# Minibinder substitutions against 3-oxoacyl-[acyl-carrier-protein] reductase FabG

Target sequence, from Pseudomonadota FabG: MKLSKKGVKAAALALNVGDTASFGTFAQNVAQLLQQRWQRDTFDYLLNNAGIGLNVPFAETSEAQFDELMNIQFKGPFFLTQRLLPLLADKGRILNVSSGLARFALPGYAAYAAMKGAMEVLTRYQAKELGGRGISVNIIAPGAIETDFGGGNSAG

Starting minibinder, 83 residues: MSKKKLPPYIYVDENGMVVIEALEKDEDELDIEFAFKILDKYKGLKKGSYKFEFIYPKSIDILEFETLEELFEKVRKVEEEEN

Modelled complex:
């Protein structure tokens, strides 16, 4: 029985992406796991798909709701990626996820869409600054217009 | 003869749950194909129209596509021109 095939099952690590104070310990745990499971110092791919929904009129969005979105969708991914960079292999890859809502206005999504727009800007800077290591950084924006419901004119 | 690698990856899902795993990658599989295989495994993308900003170290491309197959064809073209 081959250990590499036995040991390739996912290790689900609990992480609150909104709690950046925990990222240093998390990165140490990742480094240890890479050694134990794969006998490596680095991983090859980082995929950031963190994103919680919020549909609240702009005038009624609370600071608490805003802070939660900021922490999960932008600040967390920003500093998690930063903290994991020493463990990301040269020529590695980062894929970030945006939304079509960053390009189209739909009532209730101002805070959500703003965070996704920020991720689009961040991706361009990450790609530019990490290019010297051969690291590619890309972002995909899933379509916000794929359903009739997404028009914002009949549903809240 | 299979020419496969087991690149470790980190996936952060919609709820902030983090997964660390290695998945088999074929030698001829584009990096972006492999990344979407991971996203599909965790149901990370909906079907529909997509916009993709494909940023290489030397260039910035904005690729719009309706299907993943269309995206991969466009990426292969760009990578052939970069070589």
């Amino acid at each position: 029985m081959k250990l590499s095939k036995k040991g390739v099952k996912a290790a689900a690590l609990a992480l609150n992406v909104g709690d950046t104070a925990s990222f240093g310990t998390f990165a140490q745990n990742v480094a240890q796991l890479l050694q134990q499971r794969w006998q490596r110092d680095t991983f090859d791919y980082l995929l950031n798909n963190a994103g919680i929904g919020l549909n609240v009129p702009f005038a009624e969005t609370s600071e608490a709701q805003f802070d939660e979105l900021m922490n999960i969708q932008f600040k967390g991914p920003f500093f998690l990626t930063q903290r994991l960079l020493p463990l990301l292999a040269d020529k590695g890859r980062i894929l970030n996820v945006s939304s079509g809502l960053a390009r189209f206005a739909l009532p209730g999504y101002a805070a959500y869409a703003a965070m996704k727009g920020a991720m689009e800007v961040l991706t361009r800077y990450q790609a530019k600054e990490l290019g010297g290591r051969g690291i590619s950084v890309n972002i995909i924006a899933p379509g916000a217009i794929e359903t009739d419901f997404g028009g914002g004119n009949s549903a809240g | 003869m299979s020419k496969k690698k087991l690149p470790p990856y980190i996936y952060v899902d919609e709820n902030g749950m983090v997964v660390i795993e290695a998945l088999e990658k074929d030698e001829d599989e584009l990096d972006i194909e492999f990344a979407f295989k991971i996203l599909d495994k965790y149901k990370g993308l909906k079907k529909g129209s997509y916009k993709f900003e494909f940023i290489y170290p030397k260039s910035i491309d904005i690729l719009e596509f309706e299907t993943l197959e269309e995206l991969f064809e466009k990426v292969r073209k760009v990578e052939e021109e970069e070589n």

The site centred on two target strands. Binder strand 1 paired with target Asp44–Asn49, and binder strand 3 with target Ile139–Gly143. Binder helix 1 lay against target Tyr45, Leu47, Leu95 and Ile140, while binder strand 2 met target Leu13, Phe26 and Trp38.

All structures and outcomes here were computed, and none was measured. Each variant was made from and compared with the template, the best design so far, which changed only where stated.

## 1. p.Met17Glu/p.Lys43Ile

Binder Met17, in strand 2, grazed target Leu13, and binder Lys43, in helix 1, had no lasting contact. With both substitutions, the binder was predicted to bind more tightly, and it became the template.

Binder Glu17 had no steady partner, Ile43 brushed target Asn49, and helix 1 gained packing against target Tyr45 and Leu95. The helix may have settled better, but neither substitution was tested alone.

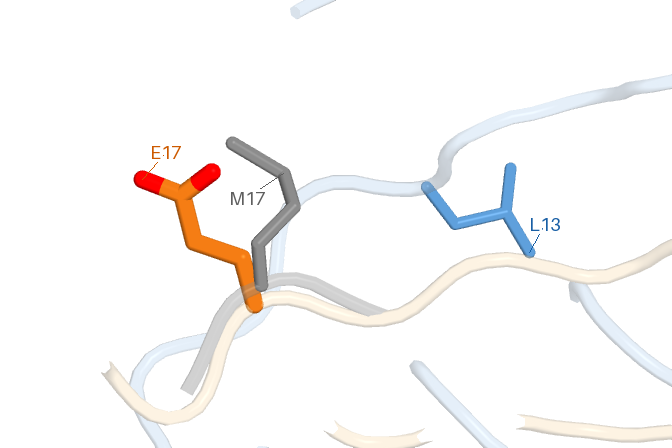
Substitution p.Met17Glu near target Leu13, with the old side chain gray, the new one orange and the target blue. Each close-up shows one of several predicted models, with close polar atoms joined by dashes; a bond that most other predictions lack is treated as absent in the text.

## 2. p.Tyr56Glu/p.Phe65Gln

Binder Tyr56, in strand 3, just reached target Lys128, and binder Phe65, in strand 4, rested on target Ile140. Against the template, the pair lost heavily on predicted binding.

No reliable pose emerged. Replacing two aromatic rings with polar groups may have undermined the interface or the binder's fold.

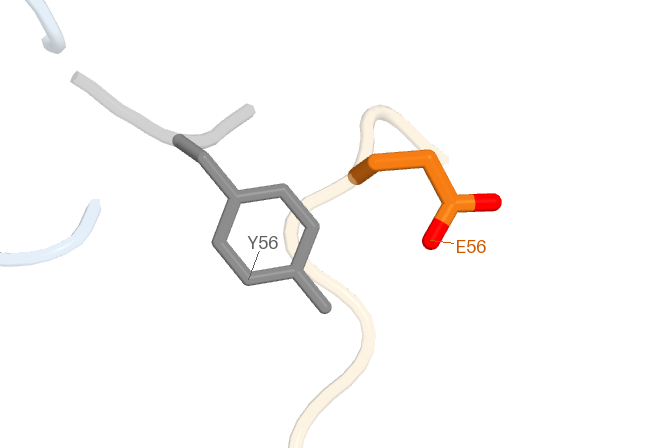
Substitution p.Tyr56Glu, overlaid on the template's pose, with no target residue close enough to draw.

## 3. p.Phe52Leu

Binder Phe52, in strand 3, lay across target Asn138, Ile139 and Ile140. The prediction was an improvement, and this variant became the template.

Of these partners, leucine kept only Ile140. The reduced contacts did not explain the gain, though a smaller hydrophobic side chain may have fitted more easily.

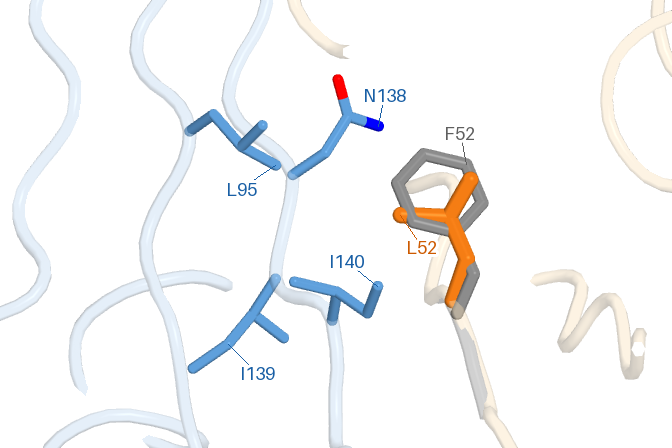
Substitution p.Phe52Leu with target Leu95 and Asn138–Ile140.

## 4. p.Val18Ile/p.Ala35Phe

Binder Val18, in strand 2, contacted target Leu15 and Phe26. Binder Ala35, in helix 1, skimmed target Tyr45, Leu47, Arg93 and Leu95. With both enlarged, the binder was expected to bind less tightly.

Phenylalanine pressed on the residues alanine had skimmed, but isoleucine lost target Leu15, and binder Phe36 left target Ile140. The added bulk possibly displaced existing packing.

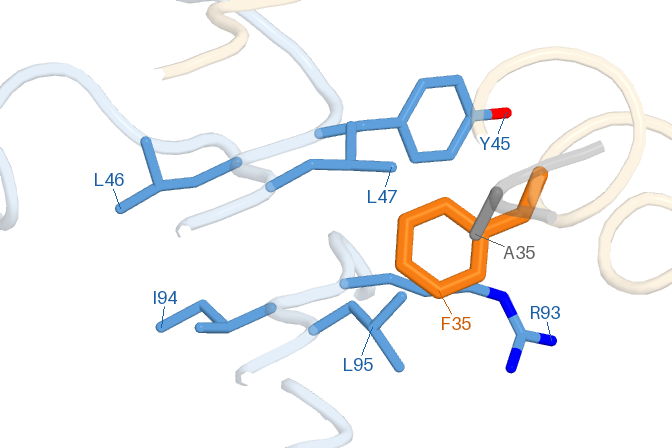
Substitution p.Ala35Phe with target Tyr45, Leu47, Arg93 and Leu95.

## 5. p.Ala22Ser

Binder Ala22, in strand 2, sat against target Trp38. Against the template, serine roughly tied on predicted binding and was not kept.

It retained that packing and hydrogen-bonded to the tryptophan, perhaps only repaying the cost of taking a hydroxyl out of water.

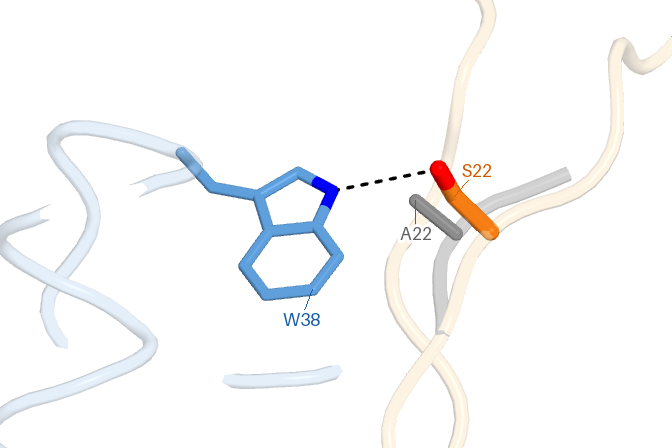
Substitution p.Ala22Ser beside target Trp38.

## 6. p.Phe36Trp

Binder Phe36, in helix 1, bridged target Leu95 and Ile140. The computed result was a large setback.

Tryptophan kept only Ile140, and binder strand 3 lost contacts with target Ala144 and Ile145. The larger ring probably disturbed the neighbouring strand.

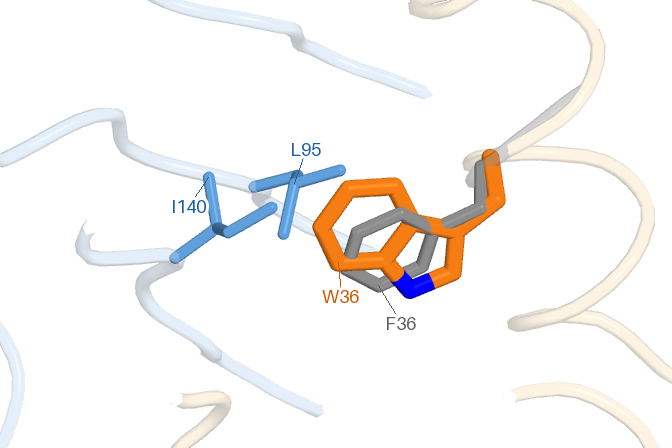
Substitution p.Phe36Trp with target Leu95 and Ile140.

## 7. p.Val12Leu/p.Asp31Leu

Binder Val12, in strand 1, made backbone hydrogen bonds with target Leu47 and Asn49. Binder Asp31, in helix 1, touched and hydrogen-bonded to target Tyr45. With two leucines, the binder was predicted to bind far less tightly.

The complex could not be modelled with confidence. Leucine favors strands less than valine and cannot replace aspartate's side-chain hydrogen bond, so either change could have mattered.

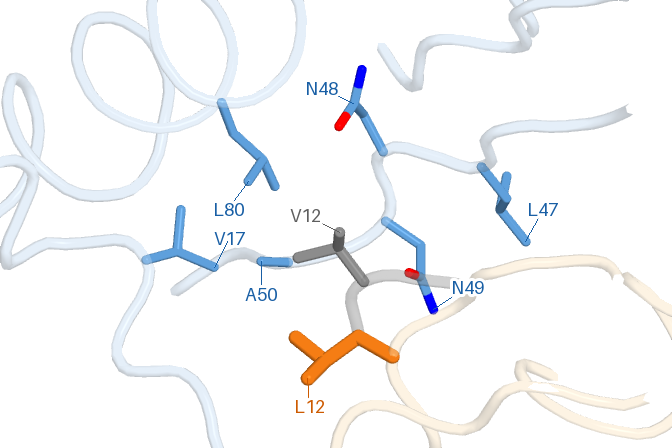
Substitution p.Val12Leu with target Val17, Leu47–Ala50 and Leu80.

## 8. p.Val18Phe/p.Lys51Ile

Binder Val18 contacted target Leu15 and Phe26. Binder Lys51, in strand 3, paired with target Ala141, near the like charge of target Arg103. Against the template, the variant lost badly on modelled binding.

Isoleucine removed the charge repulsion, and phenylalanine additionally reached target Val17 and Leu80. However, binder Ile10 lost target Leu84 and binder Tyr11 lost target Asn49, suggesting crowding of strand 1.

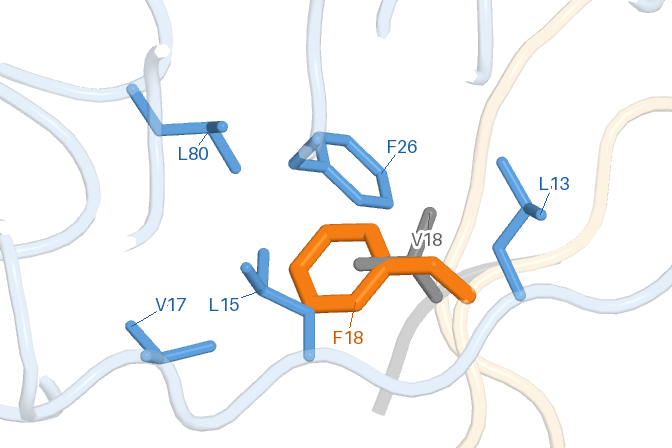
Substitution p.Val18Phe with target Leu15, Val17, Phe26 and Leu80.

## 9. p.Pro8His/p.Pro57Trp

Binder Pro8, in strand 1, nestled among target Leu34, Trp38, Arg40 and Phe43. Binder loop residue Pro57 made a backbone hydrogen bond to target Lys128. The pair amounted to a predicted setback.

Histidine added hydrogen bonds, including one to target Arg40, but lost target Leu34, while tryptophan leaned on target Lys128. Polar bonds may have been a poor exchange for proline's hydrophobic fit.

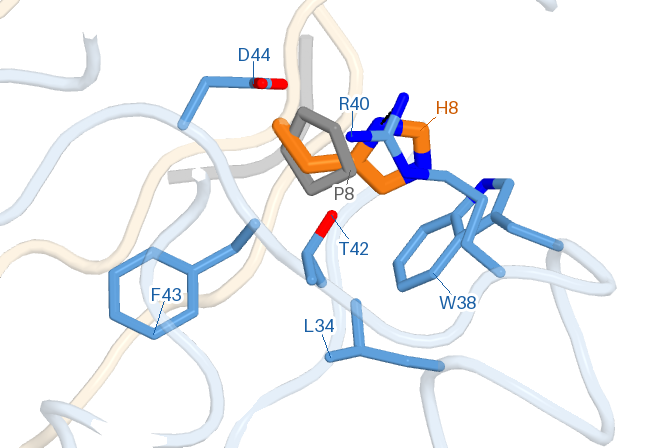
Substitution p.Pro8His with target Leu34, Trp38, Arg40 and Phe43.

## 10. p.Tyr9Phe/p.Phe65Val

Binder Tyr9, in strand 1, touched target Tyr45, and binder Phe65 touched target Ile140. With these substitutions, computed binding was much weaker.

Binder Phe9 kept its partner, whereas Val65 had none. Both variants lacking Phe65 fared badly, which implicated that ring without isolating it.

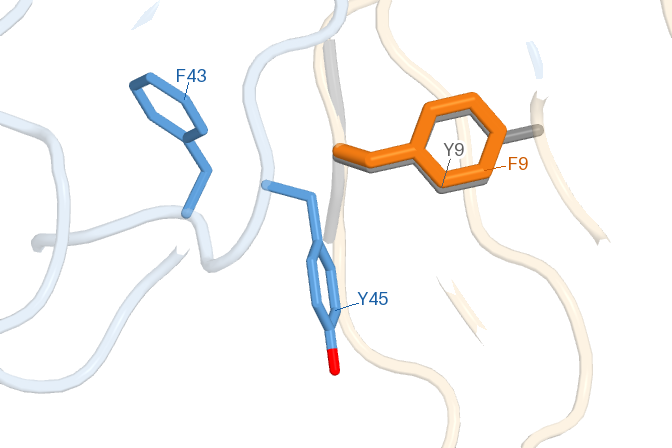
Substitution p.Tyr9Phe with target Phe43 and Tyr45.

## 11. p.Pro7Tyr/p.Tyr50Pro

Binder loop residue Pro7 lay against target Asp44 and Tyr45. Binder Tyr50, in strand 3, covered target Ile140, Pro142 and Ile145. Against the template, the pair was predicted to lose by a wide margin.

Binder Tyr7 kept the same partners, but Pro50 reached only target Gly143, and binder Ser49 lost its backbone pairing. Proline, lacking an amide hydrogen, plausibly disrupted the strand.

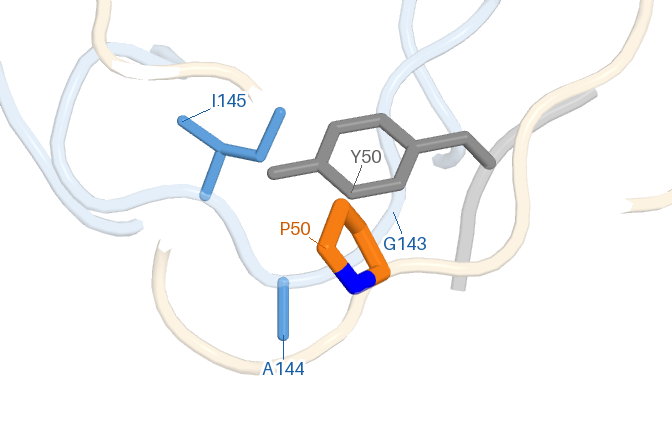
Substitution p.Tyr50Pro with target Gly143–Ile145, the old binder overlaid on the new pose.

## 12. p.Ser49Val

The backbone of binder Ser49, in strand 3, paired with target Gly143 and Ala144. The modelled outcome was a major setback.

The bond to target Ala144 disappeared, and binder Tyr50 lost target Ile145. A branched side chain may have hindered this target loop's approach.

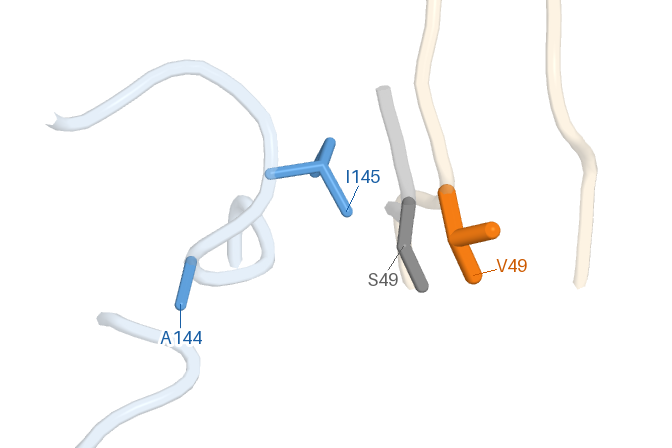
Substitution p.Ser49Val with target Ala144 and Ile145.

## 13. p.Ile32Asn

Binder Ile32, in helix 1, rested on target Arg93. With asparagine, the binder was expected to bind less tightly.

Hydrogen bonds formed to target Arg93 and Asn138, but the helix lost some packing on target Tyr45 and Ile140, which apparently mattered more.

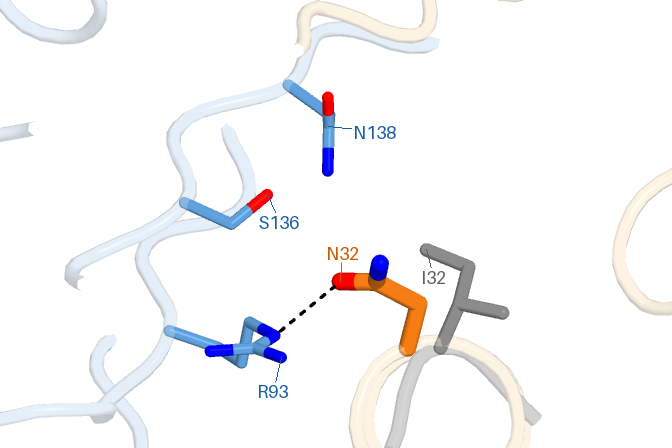
Substitution p.Ile32Asn with target Arg93, Ser136 and Asn138.

## 14. p.Ile43Met/p.Ile55Val

Binder Ile43 brushed target Asn49, and binder Ile55, in strand 3, met target Arg124 and Ala127. Against the template, the pair was about level on predicted binding and was not kept.

Methionine packed against target Asn49 and Val97, and valine added target Lys128. Both positions seemed to tolerate conservative hydrophobic changes.

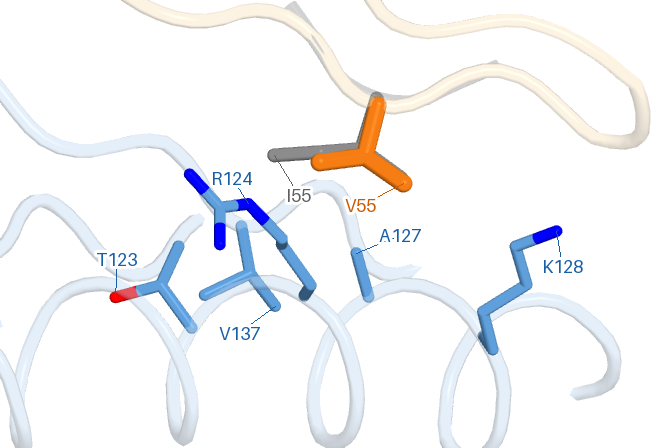
Substitution p.Ile55Val with target Arg124, Ala127 and Lys128.

## 15. p.Leu6Ile

Binder loop residue Leu6 lightly touched target Lys6, Gly7 and Trp38. The prediction was a neutral change, so the template stood.

Isoleucine only grazed target Val8, consistent with a peripheral position.

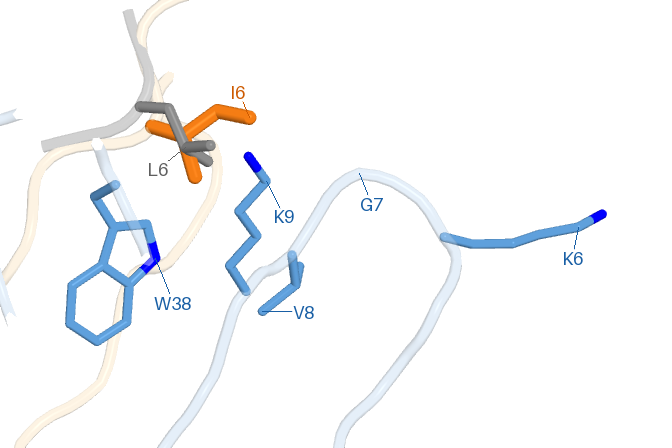
Substitution p.Leu6Ile with target Lys6–Lys9 and Trp38.

## 16. p.Pro7Tyr/p.Pro8Val

Binder Pro7 contacted target Asp44 and Tyr45, and binder Pro8 contacted target Leu34, Trp38, Arg40 and Phe43. With both replaced, predicted binding was far weaker.

Like histidine before it, valine gained backbone bonds but lost target Leu34, and binder Ile10 again left target Leu84. Proline's shape may have helped seat strand 1, although position 8 was never changed alone.

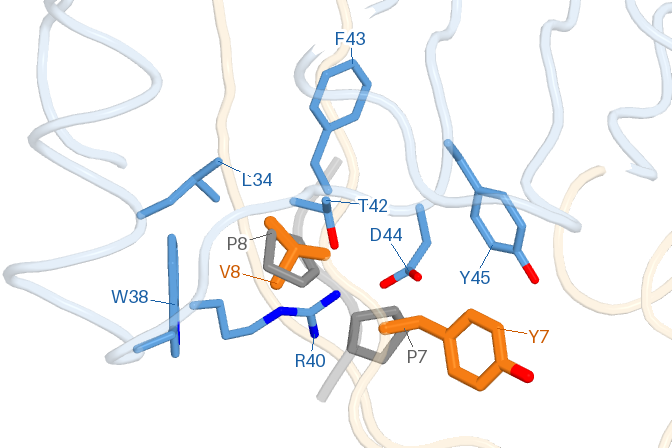
Substitutions p.Pro7Tyr/p.Pro8Val with target Leu34, Trp38, Arg40 and Phe43–Tyr45.

## 17. p.Gly48Ile

Binder Gly48, in strand 3, made glancing contact with target Ala144 and Ile145. Against the template, isoleucine lost heavily on computed binding.

It found no stable partner, and binder Ser49 and Tyr50 lost their contacts with target Gly143–Ile145. Glycine's size or flexibility probably enabled that pairing.

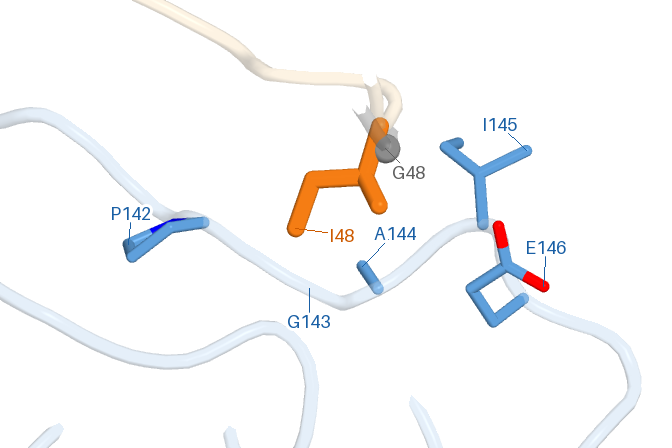
Substitution p.Gly48Ile with target Pro142–Glu146.

## 18. p.Ala22Val/p.Glu53Arg

Binder Ala22 touched target Trp38. Binder Glu53, in strand 3, formed salt bridges with target Arg103 and Arg124, close to target Glu120. The predicted result was a severe setback.

Valine kept the tryptophan contact. Arginine paired with target Glu120 but gave up the original bridges, likely a poor trade beside the target's arginines, though valine may have contributed.

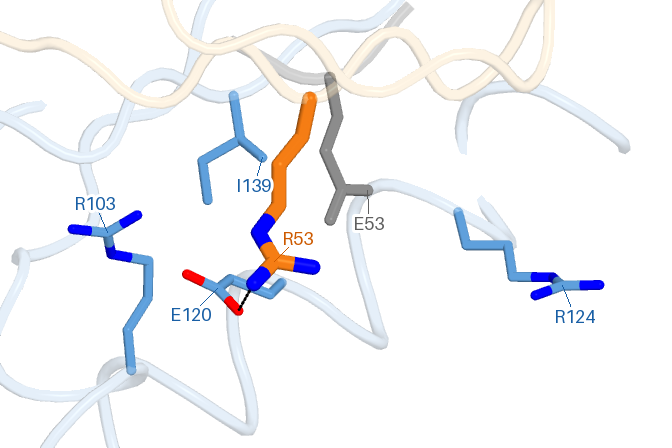
Substitution p.Glu53Arg with target Arg103, Glu120, Arg124 and Ile139.

## Final design

The best design carried p.Met17Glu/p.Lys43Ile/p.Phe52Leu and was predicted to bind far better than the start.

Final sequence: MSKKKLPPYIYVDENGEVVIEALEKDEDELDIEFAFKILDKYIGLKKGSYKLEFIYPKSIDILEFETLEELFEKVRKVEEEEN

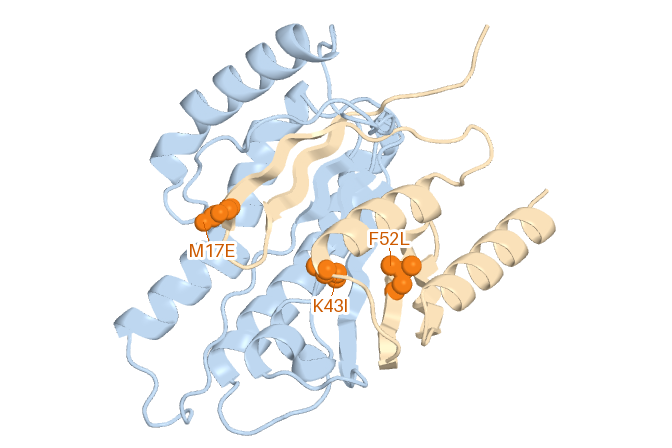
The final complex, with the target pale blue, the binder pale orange and side chains differing from the start as orange spheres.

## What the predictions favor

The predictions favored intact backbone pairing along both target strands, supported by closely fitted hydrophobic side chains. On one side, binder Pro8 sat by target Leu34 and Trp38, binder Ile10 reached target Leu84, and a compact binder Val18 met target Phe26. On the other, small binder residues Gly48 and Ser49 and aromatic Tyr50 accommodated the target's Gly143–Ile145 loop.

Around target Ile140, the preferred binder residues were Phe36, Leu52 and probably Phe65. Binder position 32 did better with isoleucine than asparagine, and an acid at binder position 53 appeared to suit target Arg103 and Arg124. Binder Glu17 and Ile43 were favored as a pair, and positions 6, 22, 43 and 55 tolerated certain mild changes.

The predictions argued against extra bulk at binder positions 36, 48 and 49. Less certainly, because the substitutions came in pairs, they disfavored enlarging binder positions 18 and 35, replacing Pro8, Val12 or Asp31, placing proline at 50, and reversing the charge at 53. New contacts generally failed to compensate for disturbed pairing or packing nearby.